# Shaping a minibinder for a kinase association-domain protein

The starting design is a 67-residue minibinder with three helices. It rests its first helix, the end of its second and the loop that follows against the target, a calcium/calmodulin-dependent protein kinase II association-domain-containing protein.

Target sequence: MKLKSTALALFFVLSTPLAQALEATPYVYRTVAEQPQNLQDREIAGLFDRWNSALQTGNPQAVVSLYAANAVLQPTVSNQVRSTHAQIQDYFEHFMASRPVGQINYREIRHLGPDAAMDSGVYTFTLTAADGKKQQVQARYTFLYERLGGQWKILNHHSSAMPQVQPQLQASH

Starting binder sequence: QEPPLTFAQQFLAVLAAQKLEERKKRDDLPEDDLIDLALDDVREEYGQYFDFTEEDFDFLRRAMKAQ

Computed backbone of the complex, before any changes:
């Protein structure tokens, strides 16, 4: 019966790593979010994976096709709200010049009904420079999805820069 | 001292690096002059699609010209 020794070791381990993480990066998300175990959540999480795969094709029509006809995009690096497919296409056509690849760091899924869901959190894009070197940028996101005719579409997408400037997430060079 | 790059600044840096490589292939000029031209190219091509500040451009100009 050595429970007291085990509790002391757990306390030391838990307090030390947590304190160091908070001191080094007070508000930085560094990990990849786990896949949801719930099948309904996994379905919604998969919609980001489709969007992210479309983004990597270099074909802006592949991305825009995932948006509802009346979708609204509030993009990270533009002051202009995009409320038509042409306006959404113009944004992603030029954003793709950076060859972005996304990863979810933090995710909260909310089901609003059988045909509506929201996925909100933090994602990181890996951007690729001309020499192949990579940069990482992090933003807060909301995807609002609606299922129309058996197909999920993005009705609203908001992406905002972190209000506090973040340390470099990872050096790729 | 120097703060980390913002999302916009890192995105601008990627675009500027691409334009600089294009300029290096096309023009035989000192690198500082190519950097100025590359930033002008980004402003001309991407300025209607993205909103970068003059401070973002000034920061990238200084960073790119530093060895």
């Amino acid at each position: 019966m050595k429970l007291k020794s085990t509790a002391l070791a757990l306390f030391f381990v838990l307090s030390t790593p947590l304190a160091q993480a908070l001191e080094a990066t007070p508000y930085v998300y560094r990990t990849v979010a786990e896949q949801p175990q719930n099948l309904q959540d996994r379905e919604i999480a998969g919609l980001f994976d489709r969007w992210n795969s479309a983004l990597q094709t270099g074909n802006p029509q592949a991305v825009v096709s995932l948006y509802a006809a009346n979708a609204v995009l509030q993009p990270t690096v533009s002051n202009q709200v995009r409320s038509t497919h042409a306006q959404i296409q113009d944004y992603f056509e030029h954003f793709m010049a950076s060859r972005p690849v996304g990863q979810i760091n933090y995710r909260e899924i909310r089901h609003l009904g059988p045909d509506a869901a929201m996925d909100s959190g933090v994602y990181t894009f890996t951007l690729t420079a001309a020499d192949g070197k990579k940069q990482q940028v992090q933003a807060r996101y909301t995807f609002l999805y609606e299922r129309l005719g058996g197909q999920w579409k993005i009705l609203n997408h908001h992406s905002s820069a972190m209000p506090q400037v973040q340390p470099q997430l990872q050096a790729s060079h | 001292q120097e703060p980390p790059l913002t999302f916009a600044q890192q995105f601008l840096a990627v675009l500027a690096a691409q334009k600089l490589e294009e300029r290096k292939k096309r023009d035989d000029l000192p690198e500082d002059d190519l950097i100025d031209l590359a930033l002008d190219d980004v402003r001309e091509e991407y300025g209607q699609y993205f909103d970068f500040t003059e401070e973002d451009f000034d920061f990238l100009r200084r960073a790119m010209k530093a060895q």

Along the binder's first helix, F7, Q10, F11, V14 and Q18 face a surface formed by the target strands carrying L127 and V137, the loop around V77 and the helix ending at S98. Binder Y46, Y49 and F50 gather around target H94, while binder D51 lies along the V77 loop. All structures here are predictions, and each effect on binding is judged by scoring the modelled interface, with nothing measured.

Each variant makes one or more swaps in the parent sequence, meaning the best binder up to that point.

## The loop after the second helix

What happens when F50Y adds a hydroxyl group to this binder loop?

Predicted binding is far weaker. In the parent, F50 nestles among target V77, Y91, H94 and F95, whereas the tyrosine variant cannot be placed reliably on the target. This largely nonpolar pocket may offer neither room nor a hydrogen-bond partner for the hydroxyl.

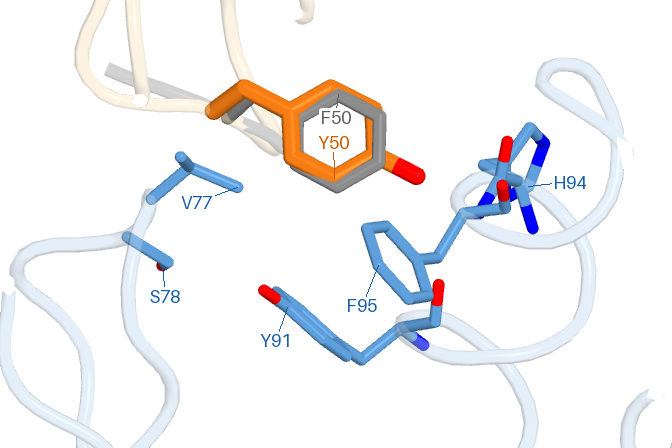
F50Y laid onto the parent's pose, with the old side chain in gray, the new one in orange and target V77, S78, Y91, H94 and F95 in blue. These views use one predicted model apiece and draw its polar contacts as dashes; the description keeps to bonds found in a majority of the models.

How does F50I fare in the same pocket?

It is expected to reduce affinity sharply, and again no dependable binding arrangement emerges. Isoleucine is nonpolar, so greasiness alone seems insufficient. The flat ring of F50 probably fits the target's aromatic side chains in a way that a shorter, branched group cannot.

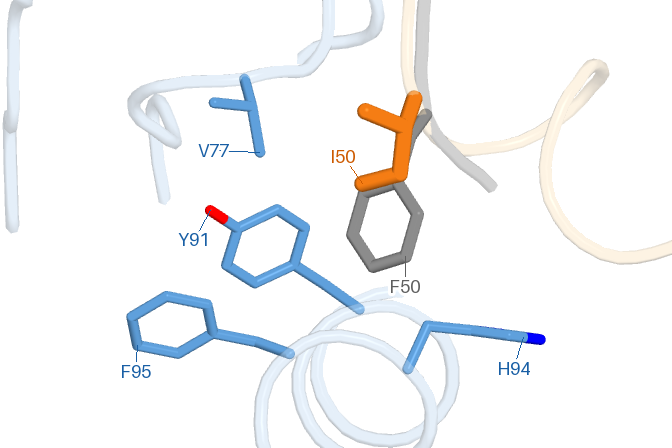
F50I beside target V77, Y91, H94 and F95.

## The first helix and positions away from the target

What does Q10A do on the first helix?

It is expected to enhance affinity greatly, and this variant becomes the parent sequence. Binder Q10 hydrogen-bonds to the backbone of target Q136 and touches V137, while alanine simply rests against target Q135. A small side chain that favors helices may let the binder settle against the strand, outweighing the lost hydrogen bond.

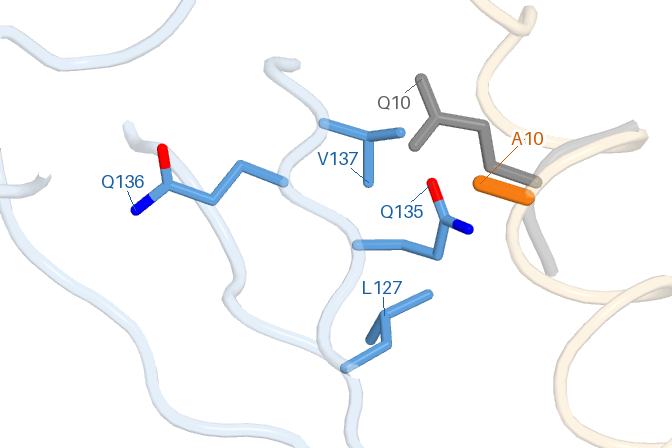
Q10A near target L127, Q135, Q136 and V137.

What comes of making F11L, F59R and L60V together?

Predicted binding is stronger, and all three swaps are carried forward. Binder L11 keeps the phenylalanine's contacts with target V77, F95 and L127 but gives up S98. Elsewhere, binder L15 now meets target A97, and binder F52 meets target V77. Positions 59 and 60, on the third helix, have no lasting contact before or after. A better fit around leucine is plausible, but no single swap can be given the credit.

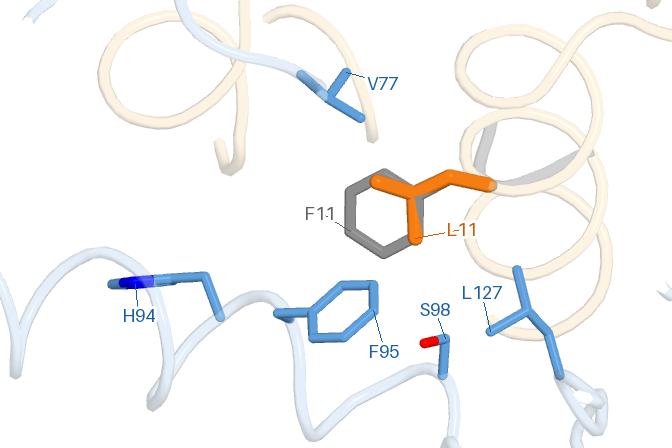
F11L among target V77, H94, F95, S98 and L127.

How does the polar swap L15Q compare with this parent?

It is inferior by the score. Leucine lies against target A97, whereas glutamine only grazes target H94, and binder Y46 also loses its contact with A97. A polar amide may be a poor neighbor for the nonpolar groups that meet here.

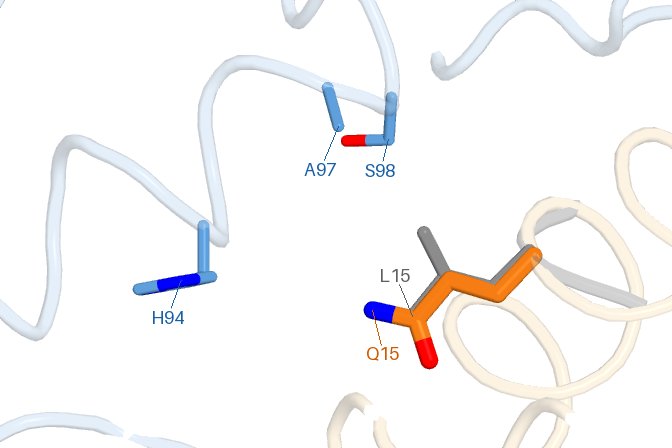
L15Q beside target H94, A97 and S98.

Does K24R, farther along the helix, make a difference?

Predicted binding is essentially unchanged, so the parent keeps K24. Both side chains are positively charged, and neither stays in touch with the target.

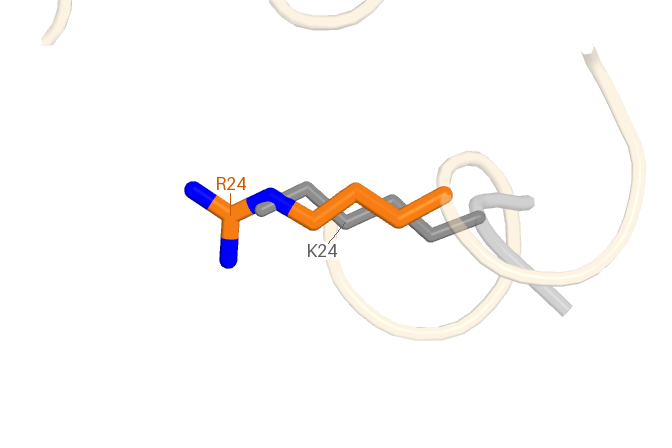
K24R on the binder, with no target residue near enough to draw.

What is the effect of A10L?

The swap is predicted to be harmful. Leucine keeps the contact with target Q135 and adds V137. Binder E21 also meets target A130 and leaves the like-charged D131, while binder D51 gains a hydrogen bond to target S78. These seemingly favorable changes do not explain the result, though the larger side chain may disturb how the helix sits.

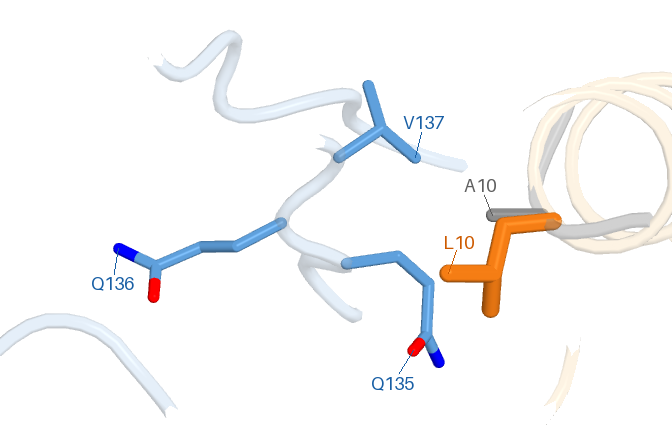
A10L against target Q135, Q136 and V137.

What about L37K, which puts a charge on the second helix?

It is predicted to be harmless but brings no advantage, and it is not kept. Neither leucine nor lysine engages the target consistently from this position, which probably accounts for the tolerance.

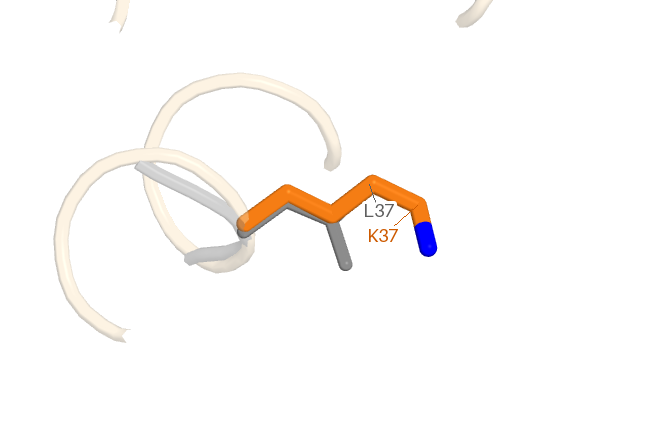
L37K on the binder, with no target residue in drawing range.

## The nonpolar face and its rim

How does the binder respond to F7H, L11F and F52Y in combination?

The predicted loss is large, and the variant has no trustworthy placement on the target. In the parent, binder F7 reaches target T76, V77, F95, F125, V137, Q138 and A139, and binder L11 and F52 also touch V77. Putting a more polar histidine in that pocket is a likely cause, but its effect cannot be separated from the restored ring at 11 or the hydroxyl at 52.

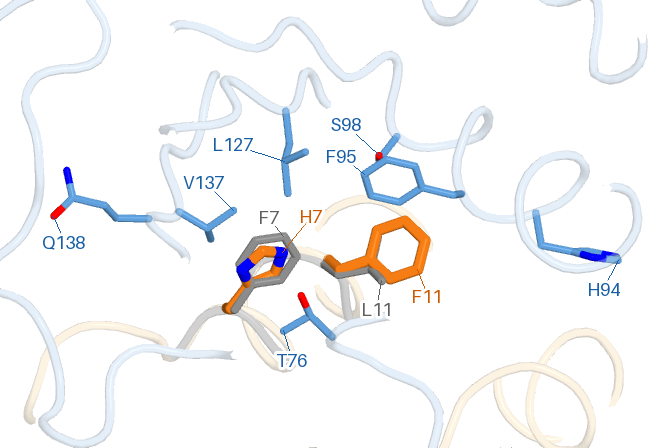
F7H and L11F with target T76, H94, F95, S98, L127, V137 and Q138.

What happens when A10F sets a ring against the target strand?

Predicted binding is much weaker. Like leucine, phenylalanine touches target Q135 and V137 and brings the same changes at binder E21 and D51, but now binder V14 loses its contact with target Q135. Alanine outranks glutamine, leucine and phenylalanine here, which suggests that small size matters more than added contact.

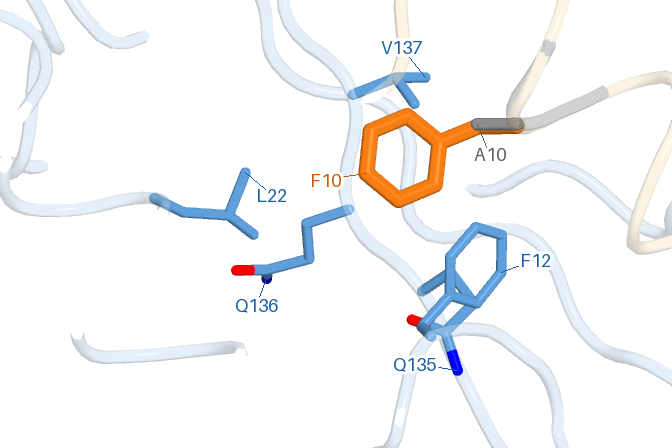
A10F near target Q135, Q136 and V137, with the parent binder laid onto the variant's pose.

Where do E2V, V14F and Y46F together leave the design?

They leave it far inferior by the score. Binder position 2 still makes no regular contact, and F46 touches target H94 and A97 just as tyrosine does. Binder F14 keeps target S98, L127 and A129 but trades Q135 for T128. Meanwhile, binder L11 loses target L127 and binder F52 loses target V77. Crowding at 14 could be responsible, though this variant alone cannot show it.

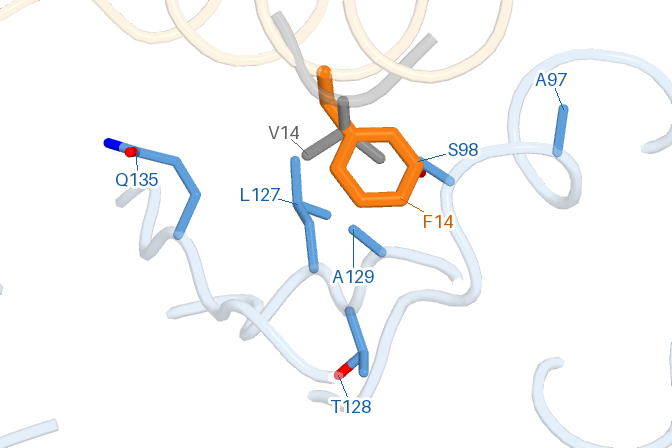
V14F among target A97, S98, L127, T128, A129 and Q135.

What follows from combining Q18V, F50L and D51S?

The combination is expected to reduce affinity. Binder V18 still touches target A130 but cannot make glutamine's hydrogen bond to the A97 backbone. Binder L50 reaches target Y91 and H94 while losing V77 and F95. Binder S51 preserves the hydrogen bonds to the backbone of target V77 and N79, with less packing against N79. An underfilled pocket at 50 is one reasonable reading, but any of the swaps may contribute.

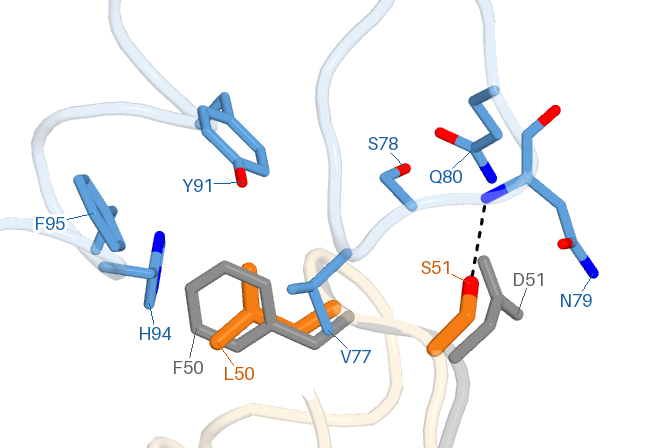
D51S and F50L beside target V77, S78, N79, Q80, Y91, H94 and F95.

How do V14R, L15I and Y49E perform as a set?

They bring a large predicted loss. Binder R14 hydrogen-bonds to the backbone of target K133 but gives up S98 and Q135, and binder I15 only brushes target H94 and A97. Binder E49 gains a salt bridge with target R82 and a backbone hydrogen bond to S78, yet sits near the negative D90, which tyrosine lies against. Binder Q18, Y46 and F52 all lose packing contacts. The new polar bonds may not repay the repulsion and looser fit, and the blame cannot be divided among the swaps.

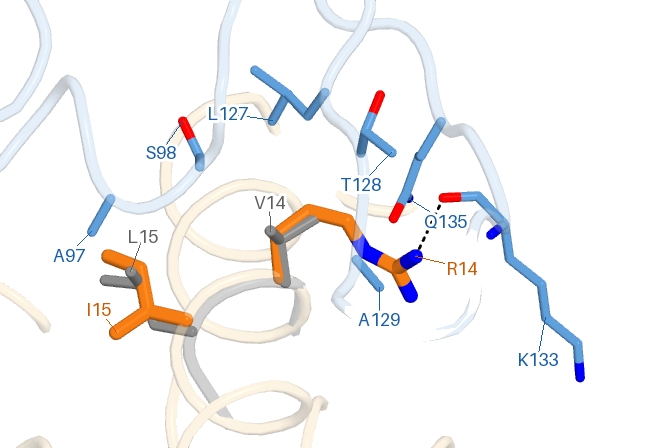
V14R and L15I near target A97, S98, L127, A129, K133 and Q135.

## The first helix beside target A97 and A130

What does L15I do by itself?

Predicted binding stays about level, and the parent keeps L15. Isoleucine loses the contact with target A97, and binder Q18 loses its hydrogen bond to that residue. Since isoleucine is tolerated and glutamine is not, nonpolar character at 15 may matter more than the A97 contact itself.

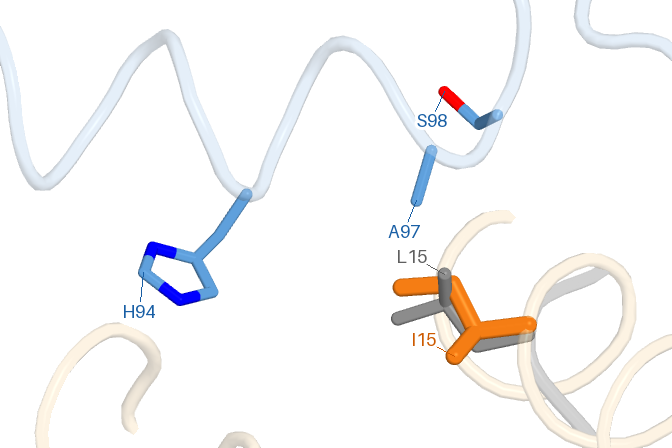
L15I beside target H94, A97 and S98.

And what does V14F do by itself?

It is predicted to be very harmful. The ring again trades target Q135 for T128, while binder L11, L15 and Q18 lose their packing against target L127, A97 and A130, respectively. This swap thus needs neither E2V nor Y46F to cause a large drop, probably because its bulk lifts neighboring residues off the target.

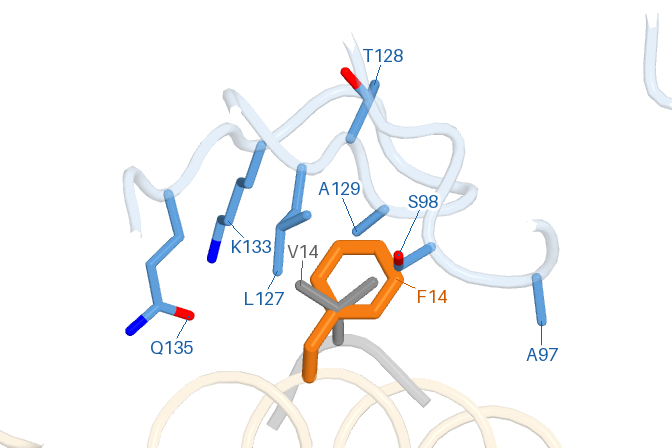
V14F alone, with target A97, S98, L127, T128, A129, K133 and Q135.

What happens when Q18N shortens the amide side chain?

The swap is predicted to be helpful and joins the parent sequence. Glutamine hydrogen-bonds to the backbone of target A97 and merely touches A130, whereas asparagine bonds to the backbone of both. Binder E21 also gains contact with target D131. The shorter amide seems well sized to bridge the target's helix and loop.

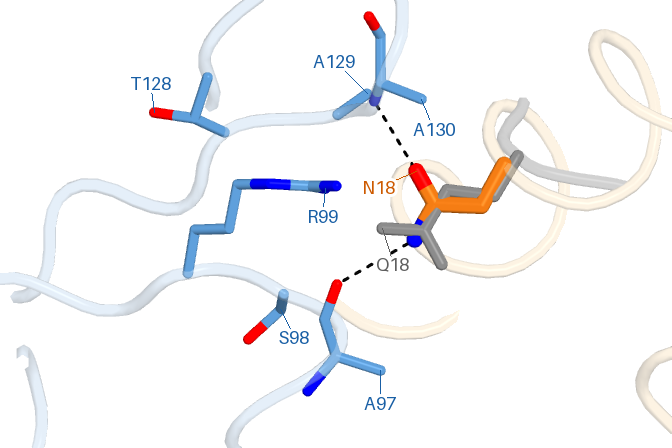
Q18N among target A97, S98, R99, T128, A129 and A130.

Does removing a negative charge with E21N change anything?

The variant is about equal by the score, so E21 stays. Glutamate touches target A130 and D131, close to the latter's negative charge, while asparagine touches only A130. Relief of the repulsion may offset the lost contact, or both may count for little at this edge.

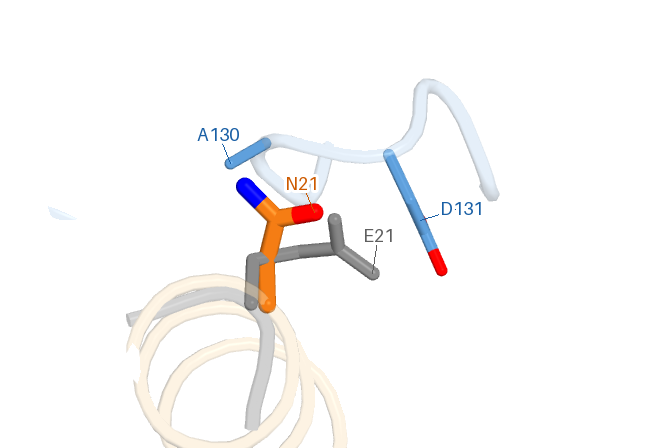
E21N beside target A130 and D131.

## The interface as a whole

The best design carries Q10A, F11L, Q18N, F59R and L60V. It has a confidently modelled interface, and its predicted binding is far stronger than that of the start.

Final binder sequence: QEPPLTFAQALLAVLAANKLEERKKRDDLPEDDLIDLALDDVREEYGQYFDFTEEDFDRVRRAMKAQ

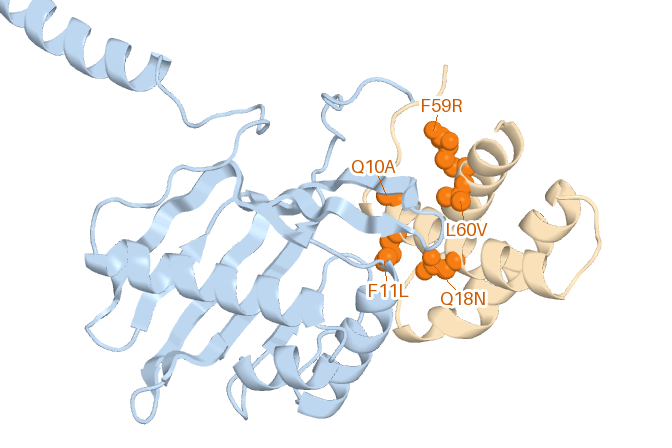
The final complex, with the target in pale blue, the binder in pale orange and side chains that differ from the start as orange spheres.

The predictions favor a closely fitted nonpolar face built around two binder phenylalanines: F7 in the pocket that includes target F125 and V137, and F50 among target V77, Y91, H94 and F95. Between them, leucine at 11 suits the surface over target F95 and L127. Single swaps support F50, while the case for F7 and L11 rests on contacts and combined swaps.

Along the rest of the first helix, the models prefer a small alanine at 10, a compact valine at 14, leucine or isoleucine at 15, and a short amide at 18 that can reach the target backbone on both sides. Binder Y46 and Y49 cover target H94, and position 51 holds the target's V77 loop through hydrogen bonds to its backbone. Binder positions 21, 24 and 37 tolerate the swaps tried.

The predictions argue against bulk at 10 or 14, glutamine at 15, and tyrosine or isoleucine at 50. More tentatively, they disfavor a polar ring at 7 and a negative charge near target D90. On this surface, they favor side chains that fit the available space over larger ones that reach more of the target.